A nanobody against a Bacillota flavodoxin

The starting design is a nanobody that lays its CDR3 loop among the loops and helices of a Bacillota flavodoxin, with CDR1 and CDR2 alongside. Every structure and binding outcome here is a computed prediction, not a measurement.

Target sequence: MKLICYYSYTGNTRALAYKIKEKYGYDICEIKPATPYSDDYDKVVNDAQEEVNMNYQPEIQDLGVNIYDYDTIILMTPVWWYTVASPVNTFLHKYDLKGKTIIPVATNGGWLGHTFEDIERISGANVKEVLSLKYNQDVLTEEDKFNDFLERIDD

Starting binder: EVQLVESGGGLVQPGGSLRLSCTASGMTVDFELVGWYRQAPGNQRELAATIDYEGSTNYADSVKGRFTISRDKNTVYLQMNSLKPEDTAVYYCHLKVSPLSSTTADYWGQGTQVTVSS

In silico complex, binder last:
């Protein structure tokens, strides 16, 4: 059983998460920080840098699902300073994901850095079918890559 | 906050060598692209050399074979050999990063003077 689990700051990752849900009807949950990030993008650029450098784990809200009911997690995160967004870092540390399969999807503005390596290392899960998707602001530049992934994911 | 600190400029005779360095502080060592631009008096700032996160290099035609860009962690070097009077310029370190999922950002150093004169 697959769960879509996502964090989104500007909405790009959320839009992709809901396209997967619309196609396959998987259950979906949002990773929500207890304290929302500022709407000031430049402030978050700097705050995210400090958070990543500190390996910070902001408090997150209840997922609204029992994560242990699912054997496969489609984990979707924006790339922050070449790794997972900080709320996803909290998610990865908070739950015991060993023995699960993670299908990571990263949204990035350029190089994705160590994002997938970090997901594997922190979770101890079986990481498969990695996907990175490049955006220019709110425009997905790799739509064919996402469509190919959609055709393959439900195998 | 990202800051770039350049060093290694100075006065050198034609045919001489200099090694510029640029250290990025306030961040991890990861980046999209880093390199050197130069600006002579009265001219536009122009590319000299870049190196990307895969180690792929790009050089302006005017410096090919004479300049070598390399990196070691958060420090980028420009080895300048066989210097000519035409290489006289302020050399600026440039760093391009992708800090969040939808944009890139550019950082510039303050510049270091290279003067090639007999």
């Amino acid at each position: 059983m697959k769960l879509i689990c996502y964090y989104s700051y500007t909405g790009n990752t959320r839009a992709l998460a809901y396209k997967i849900k619309e196609k396959y009807g998987y259950d979906i949950c949002e990773i929500k920080p207890a304290t929302p990030y500022s709407d000031d993008y430049d402030k978050v650029v700097n705050d995210a840098q400090e958070e990543v450098n500190m390996n910070y784990q902001p408090e997150i809200q209840d997922l609204g699902v029992n994560i242990y009911d699912y054997d496969t997690i489609i984990l979707m995160t924006p790339v922050w300073w070449y790794t997972v967004a900080s709320p996803v870092n909290t998610f990865l540390h908070k739950y015991d994901l060993k023995g699960k399969t993670i299908i990571p999807v990263a949204t990035n503005g350029g190089w994705l850095g160590h994002t997938f390596e970090d997901i594997e290392r922190i979770s101890g899960a079986n990481v498969k079918e990695v996907l990175s998707l490049k955006y220019n602001q709110d425009v997905l530049t790799e739509e064919d890559k996402f469509n190919d992934f959609l055709e393959r994911i439900d195998d | 906050e990202v800051q770039l600190v350049e060093s290694g400029g100075g006065l050198v005779q034609p045919g001489g060598s200099l090694r510029l360095s640029c250290t990025a502080s306030g961040m991890t060592v990861d980046f999209e692209l880093v390199g050197w631009y130069r600006q002579a008096p009265g001219n536009q700032r122009e590319l000299a050399a870049t190196i990307d996160y895969e180690g792929s290099t790009n050089y302006a035609d005017s410096v090919k074979g004479r300049f070598t860009i390399s990196r070691d962690k958060n420090t980028v070097y420009l080895q300048m050999n066989s210097l000519k009077p035409e290489d006289t310029a302020v050399y600026y370190c440039h760093l391009k990063v992708s800090p969040l999922s939808s944009t890139t950002a550019d950082y510039w150093g303050q510049g270091t003077q290279v003067t090639v004169s007999s």

Numbering runs sequentially along each chain, with no antibody scheme. Binder residues 97 to 103, in CDR3, run past the target's W81, Y41 and G109, while binder D30, E32 and Y53 gather around target W111. Each design mutates the template, meaning the best binder so far.

Binder E32, in CDR1, lies against target G110 and W111 and hydrogen-bonds to Y82 and the W111 backbone. What is the call on E32D: keep, cut or indifferent? Keep; predicted binding improves. Aspartate retains those hydrogen bonds and adds one from its own backbone to Y82, so the shorter acid probably lets the loop settle closer. This becomes the template.

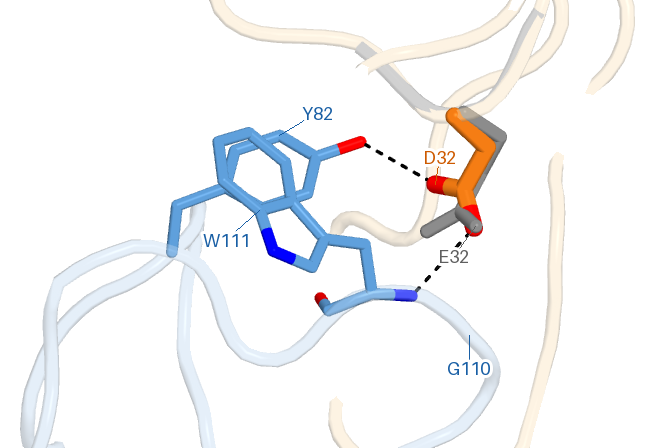
E32D beside target Y82, G110 and W111, with the old side chain gray, the new one orange and target residues blue. Dashes in these pictures mark polar contacts in a single prediction; the text follows the consensus of the predictions, so the two can differ.

Binder S98, in CDR3, touches target Y82 and G110 and hydrogen-bonds to the G110 backbone. Is the S98Y variant expected to bind less well than the template? Yes, less well. Tyrosine rests against G109 and G110 but loses the bond to G110, which suggests that serine's small hydroxyl group suits this spot better than a ring.

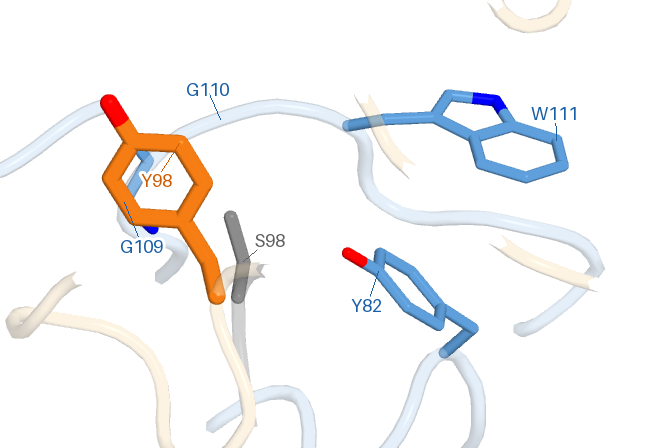
S98Y with target Y82, G109, G110 and W111.

Binder S101 sits against target P78 and T107, its backbone bonded to those of V79 and G109. Is predicted binding preserved in the S101Y variant? No, it is reduced. Tyrosine reaches Y9, T10 and N12 and even adds hydrogen bonds to T10 and the N108 backbone. The contacts don't explain the decline, though so large a ring may be hard to accommodate.

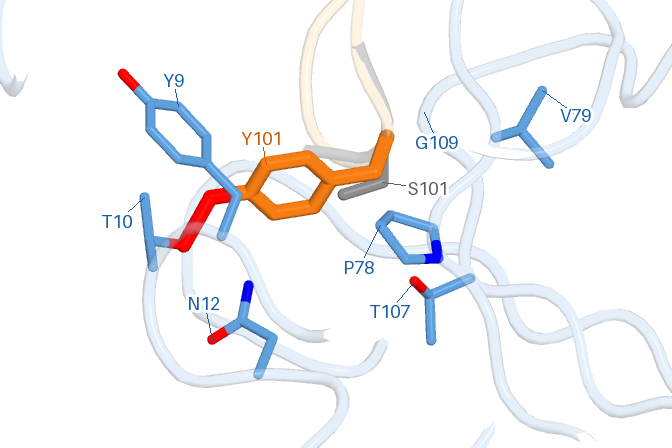
S101Y with target Y9, T10, N12, P78, V79, T107 and G109.

Binder L100 nestles among target Y9, Y41, V44, V45 and W80. Does L100P reduce predicted binding? No, it holds about level. Proline gives up Y9 but gains A48 and W81, while nearby backbone hydrogen bonds rearrange. A compact nonpolar residue apparently serves this hydrophobic pocket too, but with no clear gain the template keeps leucine.

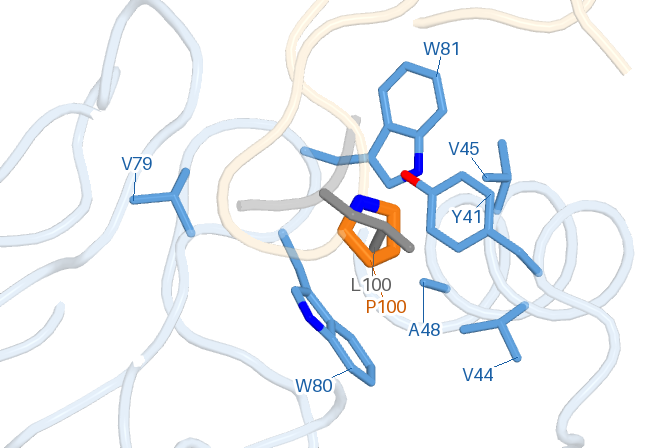
L100P with target Y41, V44, V45, A48, V79, W80 and W81.

Binder F31 only grazes target Y82 and W111, and S98 bonds to the G110 backbone. After F31E and S98Q, how well should this binder bind? Probably far less well. Glutamine bonds to the target backbone from G109 to W111, but E31 stays marginal and binder D30 loses its hold on Y82, W111 and H114. Either mutation may have unsettled CDR1.

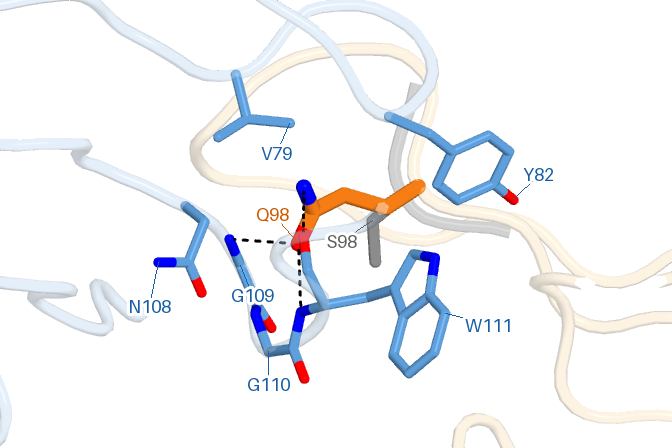
S98Q with target V79, Y82, N108, G109, G110 and W111.

Binder S101 touches target P78 and T107, while its neighbor S102 hydrogen-bonds to Y41 and pairs backbones with Q137. Should S101G with S102Q go into an affinity-maturation round? Yes; the pair is predicted to boost binding. G101 adds a backbone bond to N108, and Q102 bonds to T10 while lying against Y41 and Q137. Glycine may let the main chain fit more snugly as glutamine reaches further, though their shares cannot be separated. Both join D32 in the template.

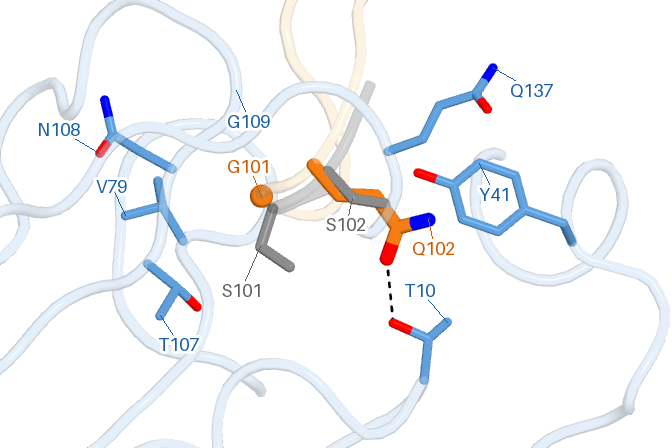
S101G and S102Q with target T10, Y41, V79, T107, N108, G109 and Q137.

Binder S98 now touches target G109 and still bonds to the G110 backbone. Is S98T one to keep, cut or shrug at? Cut; modelled binding worsens. Threonine has a hydroxyl too, yet the G110 bond disappears, as does the bond from binder G101 to target N108. The added methyl group probably disturbs a close fit.

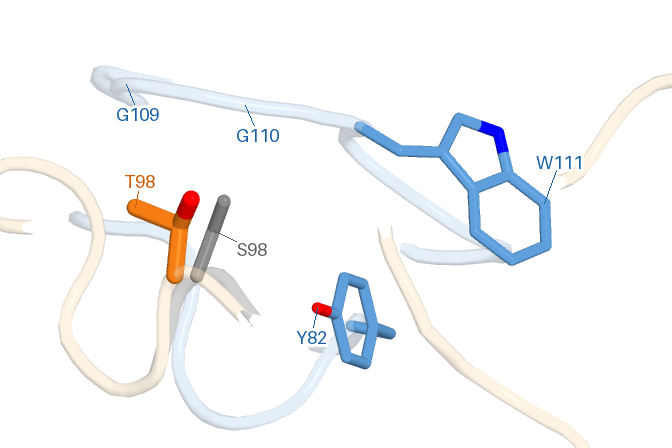
S98T with target Y82, G109, G110 and W111.

Binder L100 occupies the pocket by target Y41 and W80, and T104 just brushes G109. Does the L100F, T104S variant bind less well in the model? Yes, much less well. No reliable pose emerges, so there are no new contacts to read. Phenylalanine may overfill the pocket, but T104S cannot be excluded as a cause.

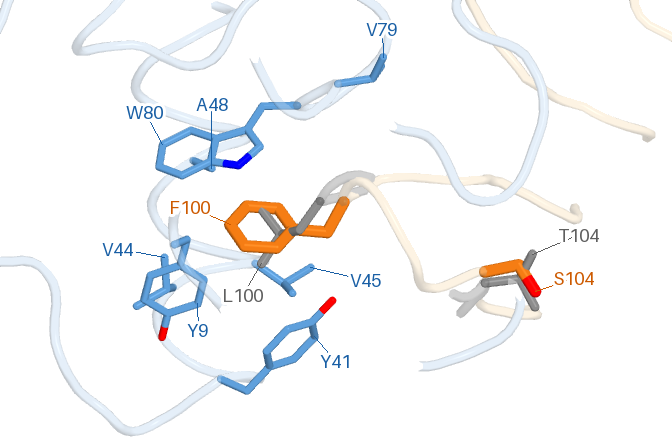
L100F and T104S with target Y9, Y41, V44, V45, A48, V79 and W80.

Binder Y53, in CDR2, leans on target W111, and Q102 hydrogen-bonds to T10. Is binding expected to be preserved with Y53H and Q102L? No, it drops. Histidine still meets W111, but leucine cannot bond to T10, and binder G101 loses its backbone bonds to N108 and G109. The missing amide is a plausible cause, although histidine may contribute.

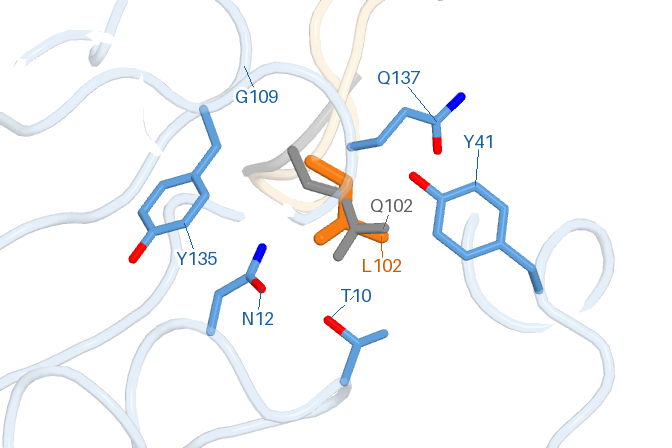
Q102L with target T10, N12, Y41, G109, Y135 and Q137.

Binder D32 bonds to target Y82 through both side chain and backbone, while K96 scarcely reaches Y82. Do D32E and K96R reduce predicted binding? Yes, they reduce it. Glutamate loses the backbone bond to Y82, and arginine finds no steady partner. This mirrors the earlier E32D result and again points to the shorter acid, though K96R may add to the cost.

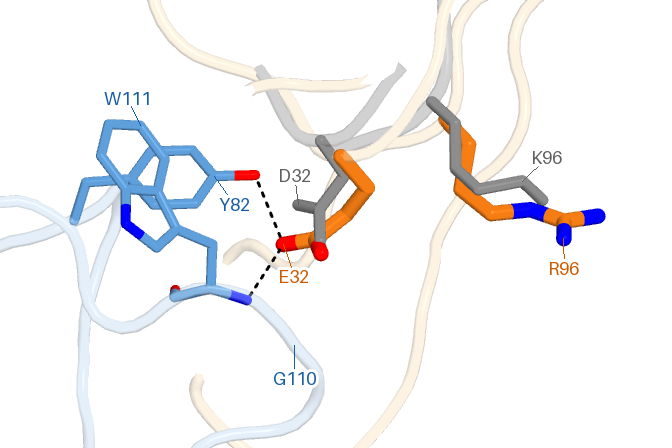
D32E and K96R with target Y82, G110 and W111.

Binder L100 fills its hydrophobic pocket, and G101 bonds to the backbones of target V79, N108 and G109. How well is the binder predicted to bind after L100I and G101Q? Less well than before. Isoleucine touches the same residues as leucine. Glutamine reaches Y9, T10 and P78, but the bonds to N108 and G109 go, and binder Q102 leaves T10. The long side chain at 101 is the likelier cause, though it is not tested alone.

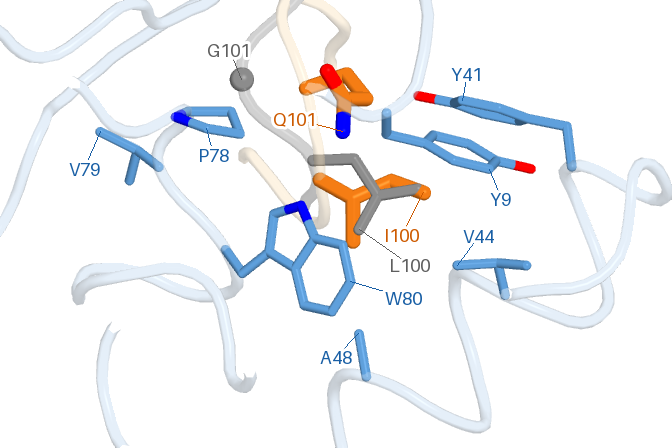
L100I and G101Q with target Y9, Y41, V44, A48, P78, V79 and W80.

Binder G101 holds the target through its backbone, and T103 skims target Y41, G109 and Q137. Do G101D and T103R belong in a maturation round? They are optional; predicted binding is about unchanged. Aspartate trades glycine's backbone pairing for hydrogen bonds to T10, T107 and N12, and arginine forms a salt bridge with target D42. Gains and losses seem to cancel, and the template stays as it is.

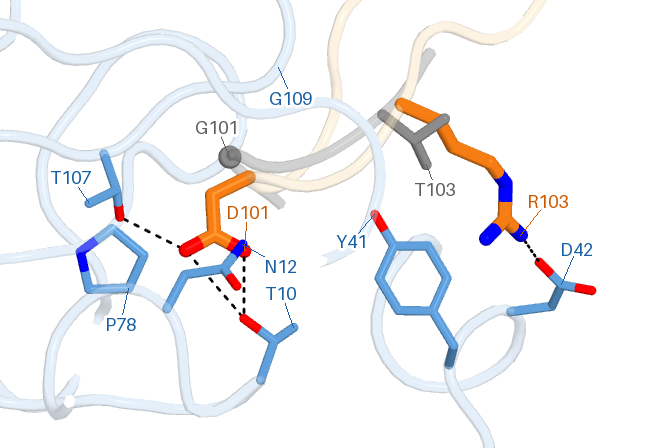
G101D and T103R with target T10, N12, Y41, D42, P78, T107 and G109.

Binder V97, in CDR3, rests on target W81. What is the verdict on V97H: keep, cut or indifferent? Cut; predicted binding falls sharply. Histidine leaves W81 and hardly reaches V45, the binder shifts, and its D30 comes away from Y82 and W111. A small nonpolar side chain against the tryptophan probably helps set the whole pose.

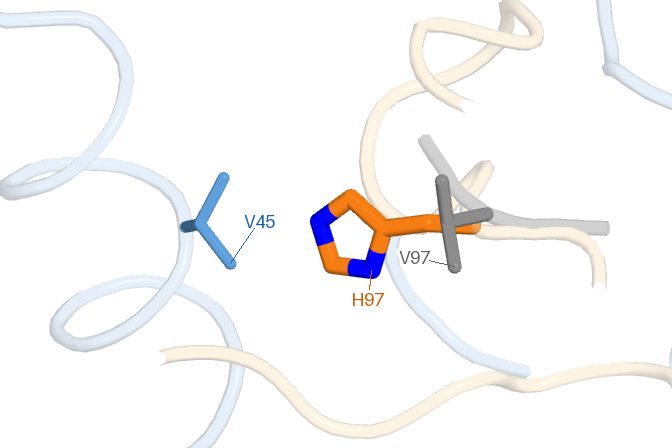
V97H with target V45, the old binder laid onto the new pose.

Binder S98 bonds to the backbone of target G110, and L100 sits between Y9, Y41 and W80. Is the S98T, L100I variant expected to bind less well than the template? Yes, it is. Isoleucine keeps the pocket contacts, while the bonds to G110 and N108 vanish just as with S98T alone. Threonine could account for the decline, leaving isoleucine's effect uncertain.

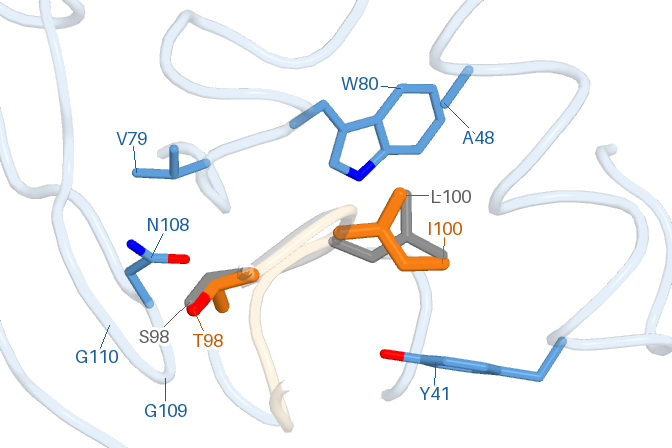
S98T and L100I with target Y41, A48, V79, W80, N108, G109 and G110.

Binder M27, in CDR1, makes only glancing contact with target N53 in the template. Does predicted binding survive M27E? No, it is greatly reduced. Glutamate merely brushes Q49, but binder V97 loses W81, D30 loses W111, and D32 no longer bonds to the W111 backbone. The effect looks indirect: methionine may support the loops in a way a charged residue cannot.

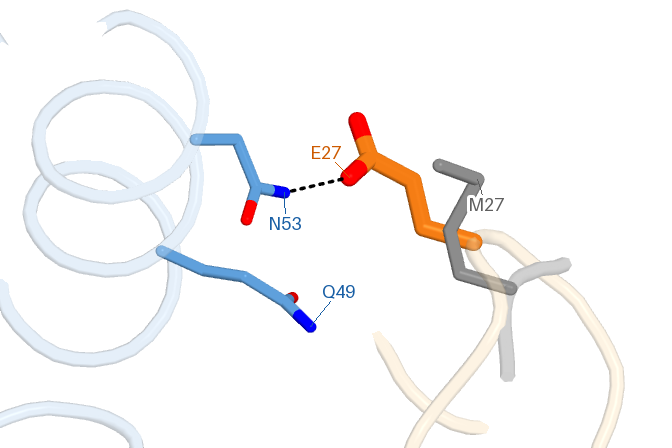
M27E with target Q49 and N53, the old binder laid onto the new pose.

Binder D32 and S98 both hydrogen-bond to target Y82 and to the backbone around G110 and W111. Do D32E and S98G together reduce modelled binding? Yes, severely, and the binder finds no dependable pose. Lengthening the acid while removing serine's hydroxyl may weaken neighboring anchors at once, but there are no contacts to confirm this.

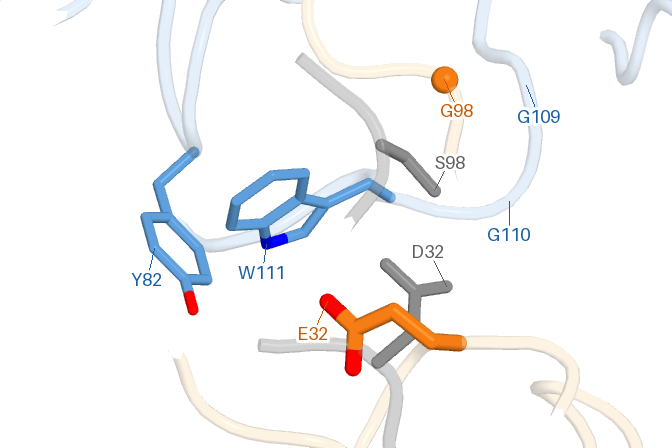
D32E and S98G with target Y82, G109, G110 and W111.

Binder Y53 lies on target W111, and L100 touches Y9, Y41, V44, V45 and W80. After Y53W and L100Y, how well should the binder bind? Probably far less well. Tryptophan still meets W111, but tyrosine leaves V44 and V45 for T10 and P78. As with phenylalanine, an aromatic ring may fit the pocket poorly, though both come paired with another mutation.

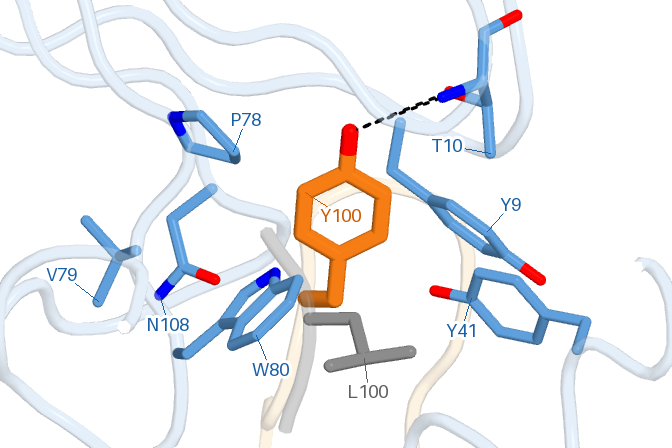
L100Y with target Y9, T10, Y41, P78, V79, W80 and N108.

The best design overall carries E32D, S101G and S102Q. It is predicted to bind far better than the start, with a confidently modelled interface.

Final binder: EVQLVESGGGLVQPGGSLRLSCTASGMTVDFDLVGWYRQAPGNQRELAATIDYEGSTNYADSVKGRFTISRDKNTVYLQMNSLKPEDTAVYYCHLKVSPLGQTTADYWGQGTQVTVSS

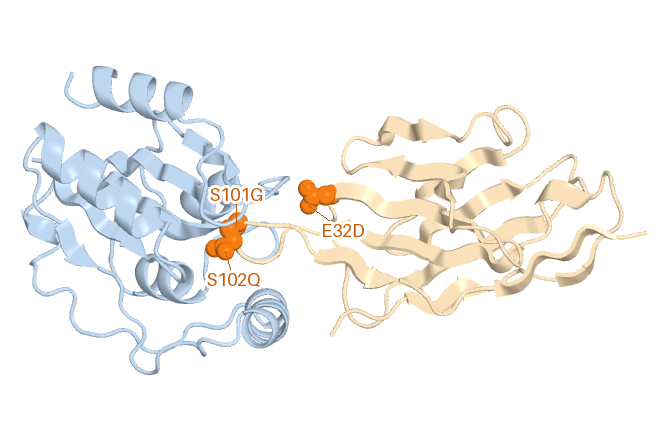
The whole final complex, target pale blue and binder pale orange, with side chains that differ from the start as orange spheres.

Against this target, the predictions favor a closely fitting CDR3 with compact side chains at its center. They favor valine at binder position 97 against target W81, serine at 98 against the G110 backbone, and leucine, or about equally proline, at 100 in the pocket lined by Y41, V44, V45 and W80. Glycine at 101 with glutamine at 102 combines backbone pairing with a hydrogen bond to target T10, and aspartate at 101 is tolerated alongside arginine at 103. In CDR1, they favor the short acid at 32 beside target Y82 and W111, and methionine at 27 despite its slight contact.

The predictions argue against larger residues at 98, tyrosine at 101, histidine at 97 and glutamate at 27. Less firmly, since these come paired with other mutations, they disfavor aromatics at 100, glutamine at 101 and leucine at 102. Extra contacts alone do not earn a better prediction here.